# Changing a minibinder against a CoA-binding protein from Nitrososphaerota

Target sequence: MNYFNIFSRSKNIAVIGLSKNRTKDSYRISQYMESSGYEITPINPTADFIMNKKAFSSLLDLPKNIVKNLDIVNIFRKSEHVLPIIKECIEIKKKYDNLNTIWMQIGIQNNNANTLVSETSLNLVMNKCIMIEHKKYLDSIN

Starting binder sequence: DDFREFNLEAVESIFEKSDFPEEMREDLLTVVELFLENNDPSEITRAEFRARMKSQFGWYIDDALLDLFFAAIQ

Predicted structure:
């Protein structure tokens, strides 16, 4: 499956579980996405700043000028902890309508998330590395 | 850099037993690292590990390579 429309039409990514530790892959992958032209908003309650950007404790703490333009929520949380985040994404989608994709990183899968989003227009991606899929997207356009 | 160099050394013998494309080795190592950050390897079966890795690499990765990585992460 290709994710051409997601990558070509998105700009703003909120990253759940973006580590402040530069050696963690959530940091390195977010850095890759930023270098590729995406705007990264870190969601991590344990830090004030990550990647020289203000970090927020939850999606619900995002200021309106960020959340209303959000395209993708990228999740780096264990599979058993994703459902509350999915529910927050649904509330954001209902209120602002701009959010189009929930992207659960490689190693993260929860079939109950599928059930929760089934009545929405949200794209749910599970168990895929956003960086690797973006590299495939770049290869596909040249 | 130190983490990548350590992982490369640890898995070079695995790659020597495989014809997995050299240009994709770093991506595979990243995927295995992310998988380990989000899952306890003692709680994941061989079949489950194979399925999740194939979701990302489908046509490039075979069961023999996956089994070597599965053994290494136990």
């Amino acid at each position: 499956m290709n994710y051409f429309n997601i990558f070509s039409r998105s700009k703003n990514i909120a990253v759940i579980g973006l580590s402040k530790n530069r050696t963690k892959d959530s940091y390195r992958i977010s850095q890759y996405m930023e270098s590729s032209g995406y705007e990264i908003t870190p969601i991590n309650p344990t830090a004030d700043f990550i990647m020289n950007k203000k970090a927020f404790s939850s999606l619900l703490d995002l200021p309106k000028n960020i959340v209303k333009n959000l395209d993708i929520v990228n999740i780096f949380r264990k599979s058993e902890h994703v459902l509350p985040i999915i529910k927050e994404c649904i509330e954001i989608k209902k209120k602002y309508d701009n959010l189009n994709t929930i992207w659960m990183q490689i190693g993260i899968q929860n079939n109950n998330a599928n059930t929760l989003v089934s009545e929405t227009s949200l794209n749910l991606v599970m168990n895929k590395c956003i960086m690797i899929e973006h590299k495939k997207y770049l290869d596909s356009i040249n | 850099d130190d983490f990548r160099e350590f992982n490369l050394e640890a898995v070079e013998s695995i790659f020597e037993k495989s014809d997995f494309p050299e240009e994709m080795r770093e991506d595979l190592l990243t995927v295995v690292e992310l998988f380990l950050e989000n899952n306890d390897p003692s709680e994941i079966t061989r079949a489950e590990f194979r399925a999740r890795m194939k979701s990302q690499f489908g046509w490039y990765i075979d069961d023999a390579l996956l089994d070597l990585f599965f053994a290494a992460i136990q």

All structures and outcomes here come from computed predictions, not from binding measurements.

## D to E at position 27, E to D at position 33, Q to K at position 56

This mutant is predicted to bind far more weakly than the starting design, and its placement on the target is uncertain. In the starting binder, D27 on helix 2 rests against target I132 and forms a salt bridge with K135, while E33 lies near target D25. Q56 on helix 3 hydrogen-bonds to target E133 and the backbone of C129. Lysine cannot accept hydrogen bonds as glutamine can, and both acids change their reach, so any of the three could be responsible.

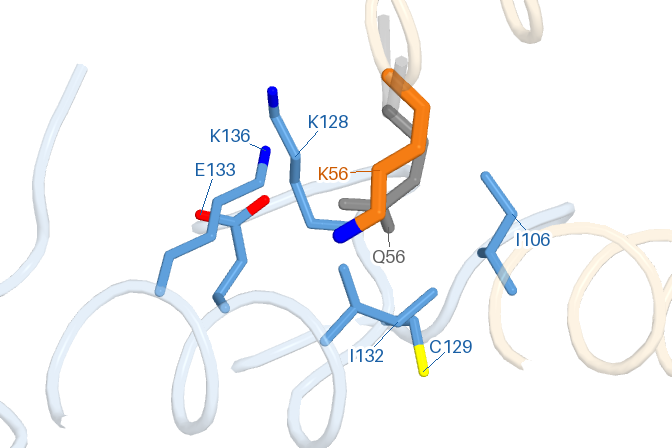
Q to K at position 56, overlaid on the earlier pose near target C129, I132, E133 and K136, with the old side chain gray, the new one orange and target residues blue. In every panel, a dashed line is a polar contact in that particular model; a bond that most other predictions lack is treated as absent in the text.

## R to V at position 4, L to F at position 34, N to H at position 38

Predicted binding is much weaker, with no reliable docked arrangement. Binder L34 on helix 2 normally nestles among target D25, F76, Q105 and I106, and binder N38 touches target I108. Rings at these positions may be too bulky. Removing R4 from helix 1 takes a positive charge away from target R28, but any benefit is hidden.

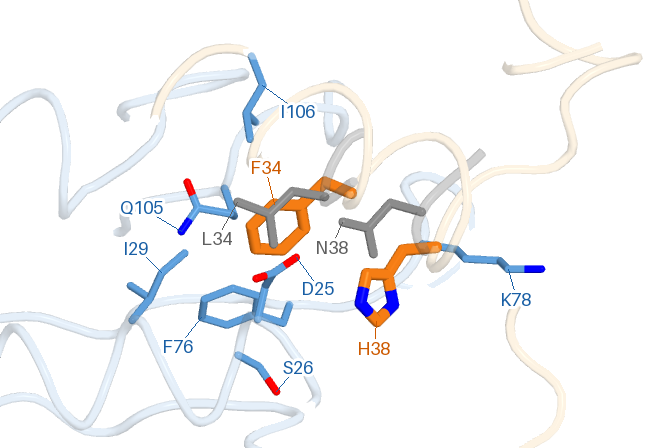
L to F at position 34 and N to H at position 38, overlaid on the earlier pose near target D25, F76, Q105 and I106.

## E to L at position 33

The mutant underperforms in silico and cannot be placed with confidence. Binder E33 sits close to target D25, so removing its negative charge might be expected to relieve repulsion. That contact does not explain the result, which suggests that glutamate offers something leucine lacks.

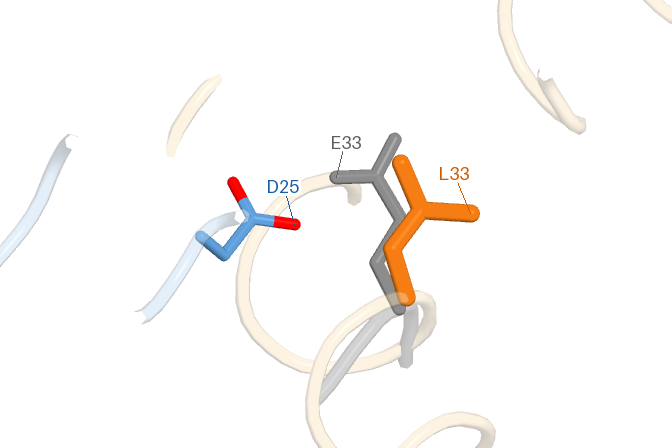
E to L at position 33, beside target D25.

## E to P at position 37, R to Y at position 52, F to L at position 57

This combination falls far behind in the prediction, leaving the binding geometry unresolved. Binder E37, near target D25, belongs to helix 2, which proline could distort. On helix 3, R52 hydrogen-bonds to the backbone of target G107, and F57 leans on target I132. Tyrosine lacks arginine's flexible reach and leucine offers less surface than phenylalanine, so each change is a plausible cause.

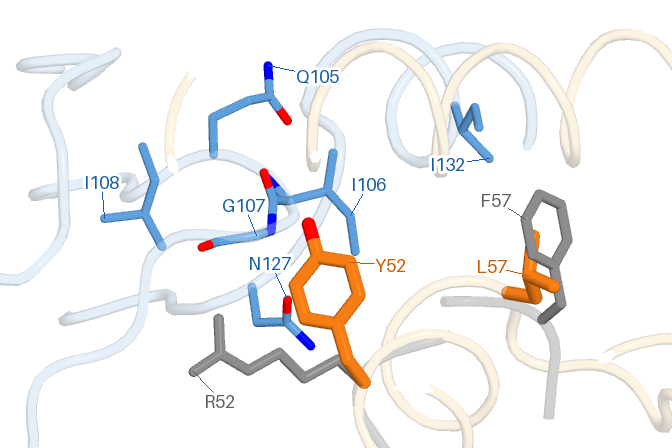
R to Y at position 52 and F to L at position 57, overlaid on the earlier pose near target G107, N127 and I132.

## V to E at position 31, N to L at position 38, R to S at position 52

Binding is predicted to be far weaker, and no dependable pose emerges. Binder V31 on helix 2 lies against target I106, where glutamate would press a charge onto a nonpolar surface. The mutant also loses the amide of N38 beside target I108 and the long side chain that reaches target G107 from position 52. Their effects cannot be separated.

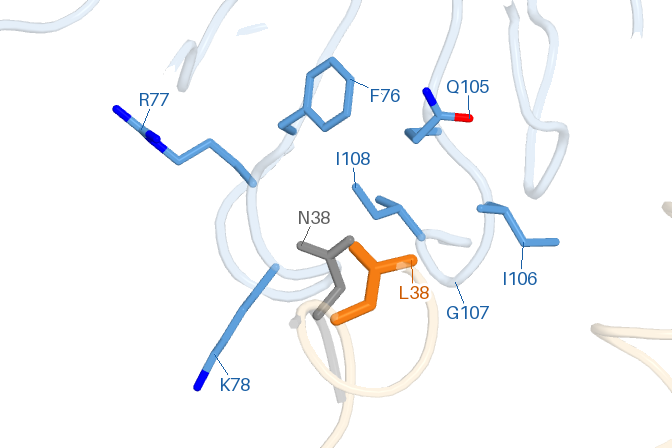
N to L at position 38, overlaid on the earlier pose near target F76, I106, G107 and I108.

## D to N at position 1, S to A at position 18, L to I at position 66

The mutant comes out behind in the prediction, without a trustworthy placement. Binder D1 and S18 are in loops and L66 is in helix 4. None touches the target consistently in the starting design, so the contacts offer no explanation.

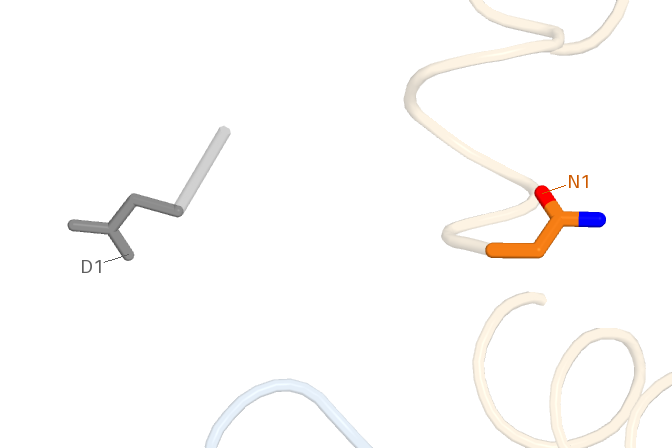
D to N at position 1, overlaid on the earlier pose, with no target residue near enough to draw.

## F to L at position 3, V to D at position 31, L to F at position 34

In silico, this mutant underperforms by a wide margin and has no well-defined position on the target. Binder F3 on helix 1 has no lasting target contact, but V31 and L34 both cover target I106. An acid at 31 and a ring at 34 have each appeared in another much weaker prediction. Charge and bulk may suit this patch poorly, although neither is tested alone.

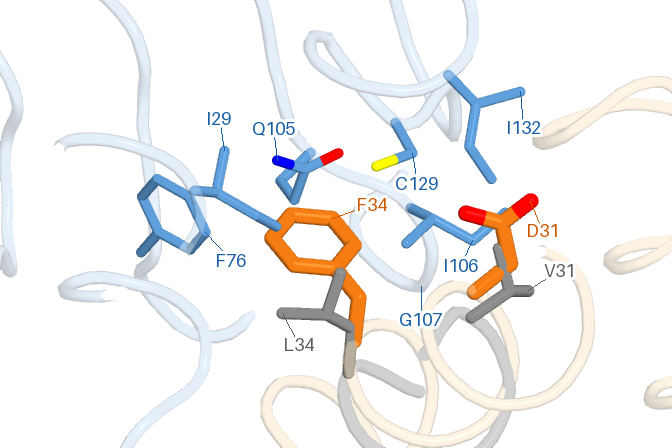
L to F at position 34 and V to D at position 31, overlaid on the earlier pose near target I29, F76, I106 and I132.

## E to D at position 37, S to E at position 55, A to L at position 72

This mutant outperforms the starting design in silico and becomes the running best, carrying all three changes forward. On helix 3, binder E55 keeps the backbone hydrogen bond that serine makes to target K128 and adds a hydrogen bond to N127. A negative charge may also be welcome beside that lysine.

The shorter D37 only grazes target K78, and L72 on helix 4 makes no consistent target contact. Binder N38 now touches target G107 and hydrogen-bonds to the backbone of I106. The new bonds could explain the gain, but no single change can take the credit.

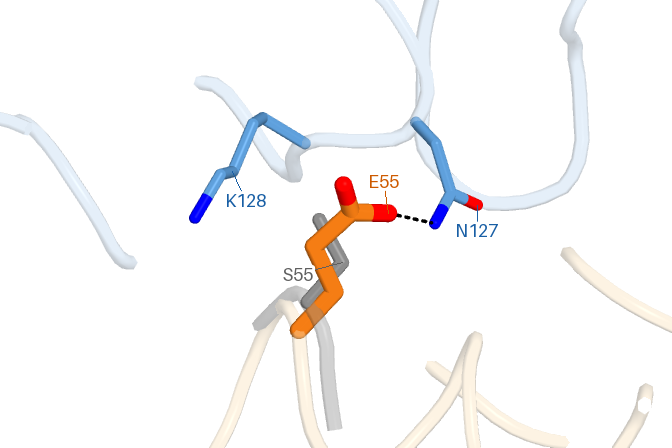
S to E at position 55, beside target N127 and K128.

## V to A at position 31

Predicted binding is stronger, and A31 joins the running best. Alanine still touches target I106 despite its smaller size. Binder L34 trades contact with target Q105 for I29, binder D1 gains a salt bridge with target K24, and binder N38 loses contact with target G107.

Alanine favors helices and may let helix 2 settle more comfortably. Together with the earlier acidic changes, this suggests that position 31 suits a small nonpolar residue.

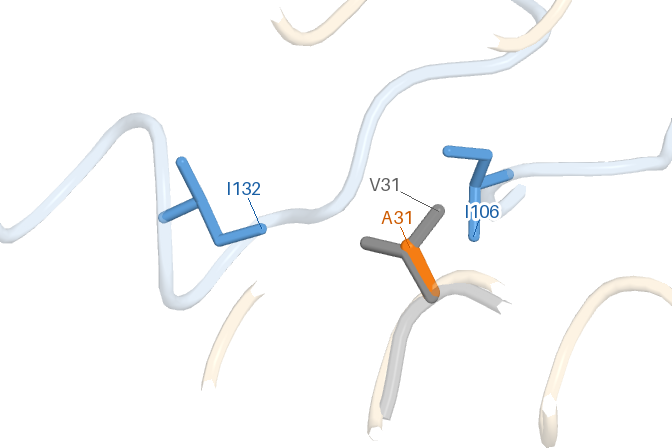
V to A at position 31, beside target I106 and I132.

## E to L at position 33, N to M at position 39, R to N at position 52

The mutant is predicted to bind more weakly than the running best. By now, binder E33 forms a salt bridge with target R28, which leucine cannot keep, and L33 merely brushes target D25.

In the loop after helix 2, M39 replaces a hydrogen bond to the backbone of target G107 with packing. Binder N52 hydrogen-bonds to target N127 but loses arginine's bonds to G107 and Q109. The salt bridge from binder D1 to target K24 also goes, while binder R4 gains one with target D25. Several losses could account for the decline.

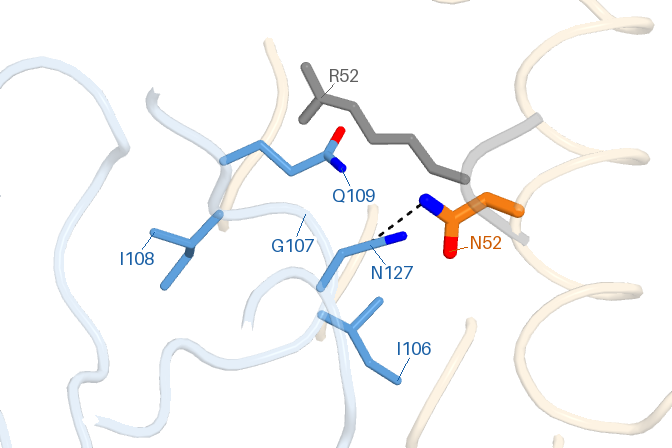
R to N at position 52, near target G107, Q109 and N127.

## E to H at position 33, N to M at position 38, N to L at position 39

Here the prediction puts the mutant far behind. Binder H33 loses the salt bridge to target R28. M38 reaches target R77 and I108 but gives up the hydrogen bond to the backbone of I106, and L39 scarcely meets target G107. Exposed backbone groups favor polar partners, so the added nonpolar contact probably fails to make up for the lost bonds.

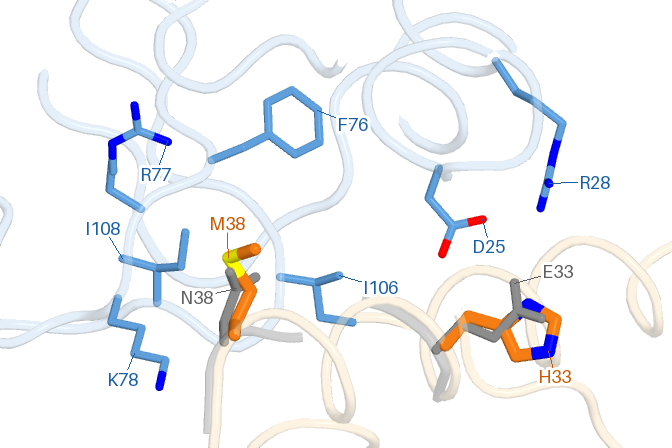
N to M at position 38 and E to H at position 33, near target D25, R28, R77, I106 and I108.

## R to Q at position 4, E to N at position 33, L to S at position 34

Predicted binding drops sharply, and the docking is uncertain. Binder Q4 removes a like charge near target R28, but N33 removes the opposite charge that pairs with it. Serine is also too small and polar to reproduce the packing of binder L34 against target I29, F76 and I106. Either of these last two changes could be costly.

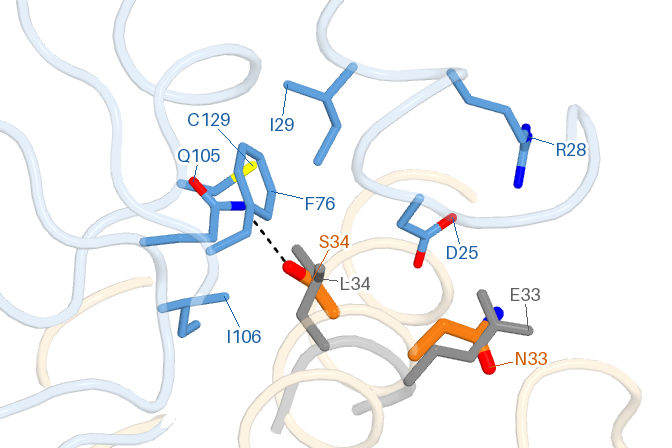
L to S at position 34 and E to N at position 33, near target R28, I29, F76 and I106.

## D to W at position 37, N to Q at position 39, E to T at position 55

The mutant underperforms badly in silico, with no convincing pose. Tryptophan adds considerable bulk where binder D37 lies near target D25. Glutamine lengthens the side chain that bonds to target G107, and threonine may be too short to keep the bond from binder E55 to target N127. Which matters most is unresolved.

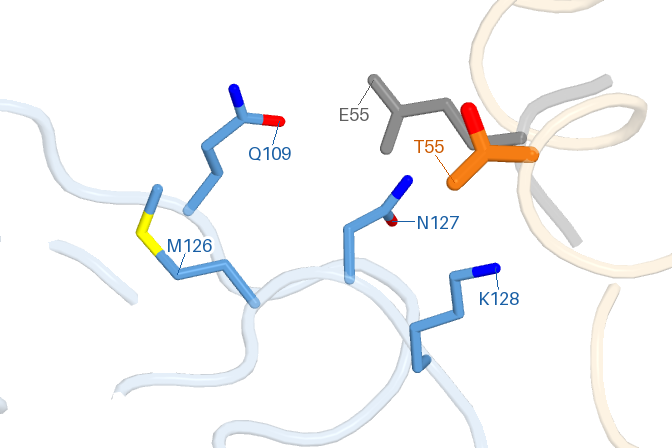
E to T at position 55, near target N127 and K128.

## E to K at position 55

With this change alone, the binder is predicted to bind far more weakly and cannot be positioned reliably. Binder E55 hydrogen-bonds to target N127 and, through the backbone, to K128. Lysine removes a hydrogen-bond acceptor and puts a positive charge beside another. Since neutral serine is tolerated in the starting design, repulsion is a likely part of the penalty.

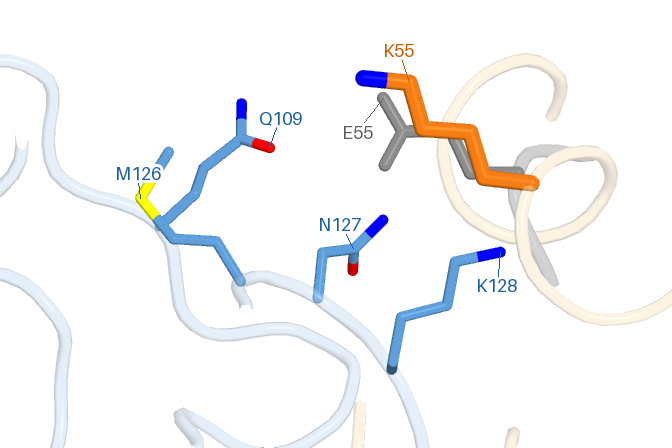
E to K at position 55, near target N127 and K128.

## N to M at position 39, R to N at position 52, Q to N at position 74

This mutant comes out ahead in the prediction, and all three changes enter the running best. Binder M39 again lies against target G107, N52 hydrogen-bonds to target N127, and the terminal N74 has no regular target contact. Binder L34 gains contact with target C129, N38 regains G107, and Q56 shifts its hydrogen bond from the backbone of C129 to that of N127.

M39 and N52 earlier accompany L33 in a weaker prediction. The contrast points to L33 as the liability, although the two mutants also differ at position 74.

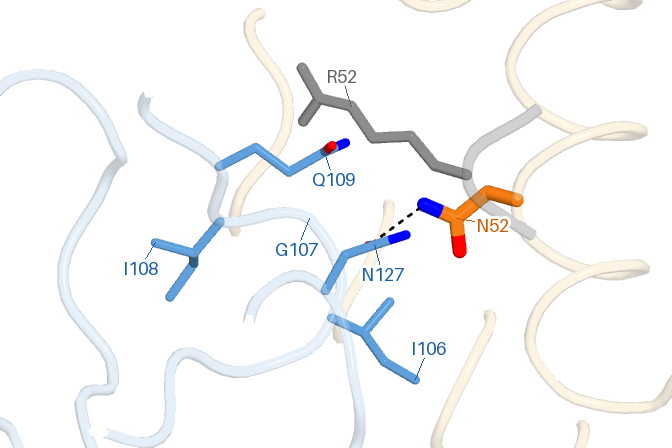
R to N at position 52, near target G107, Q109 and N127.

## E to L at position 33

Predicted binding is much weaker than for the running best. Binder L33 loses the salt bridge to target R28 and hardly touches D25. Binder T30 picks up packing against target D25 and I29, but binder D27 loses contact with target I132, and binder L34 with target C129. This isolated change suggests that pairing with R28 outweighs the nearby negative charge of D25.

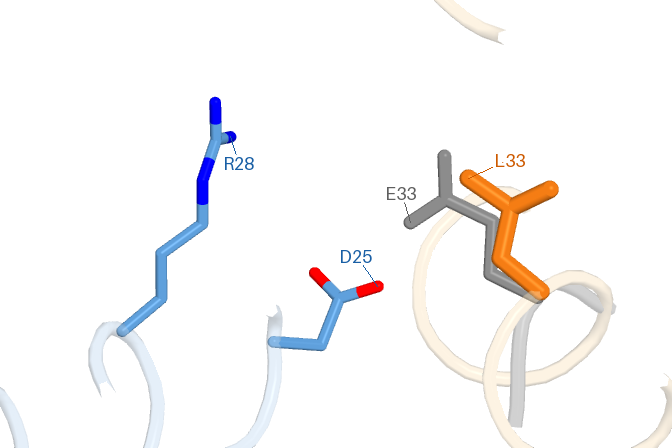
E to L at position 33, near target D25 and R28.

## What the predictions favor

The best design carries A31, D37, M39, N52, E55, L72 and N74. It has a confidently modelled interface and is predicted to bind far more tightly than the start.

Final binder sequence: DDFREFNLEAVESIFEKSDFPEEMREDLLTAVELFLDNMDPSEITRAEFRANMKEQFGWYIDDALLDLFFALIN

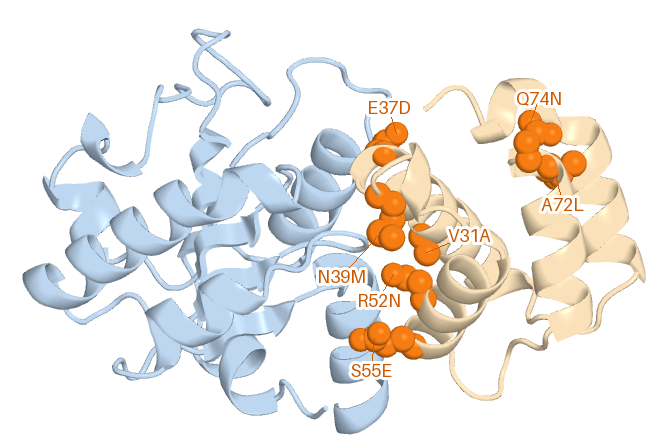
The final complex, with the target pale blue, the binder pale orange and side chains that differ from the start as orange spheres.

Single changes give the clearest guidance. The predictions favor a small alanine at binder position 31, glutamate at 33 to pair with target R28, and glutamate over lysine at 55 beside target N127 and K128.

Grouped changes and modelled contacts support the rest less directly. Binder position 34 appears to suit a medium-sized nonpolar side chain against target F76, I106 and C129. Amides at binder positions 38, 52 and 56 supply hydrogen bonds to target I106 and N127, while methionine at 39 covers G107. Binder D1, R4 and D27 pair with target K24, D25 and K135, respectively.

The predictions argue most firmly against leucine at binder position 33 and lysine at 55. More tentatively, they disfavor acids at 31, a ring or a small polar residue at 34, proline or tryptophan at 37, and loss of the amide at 38.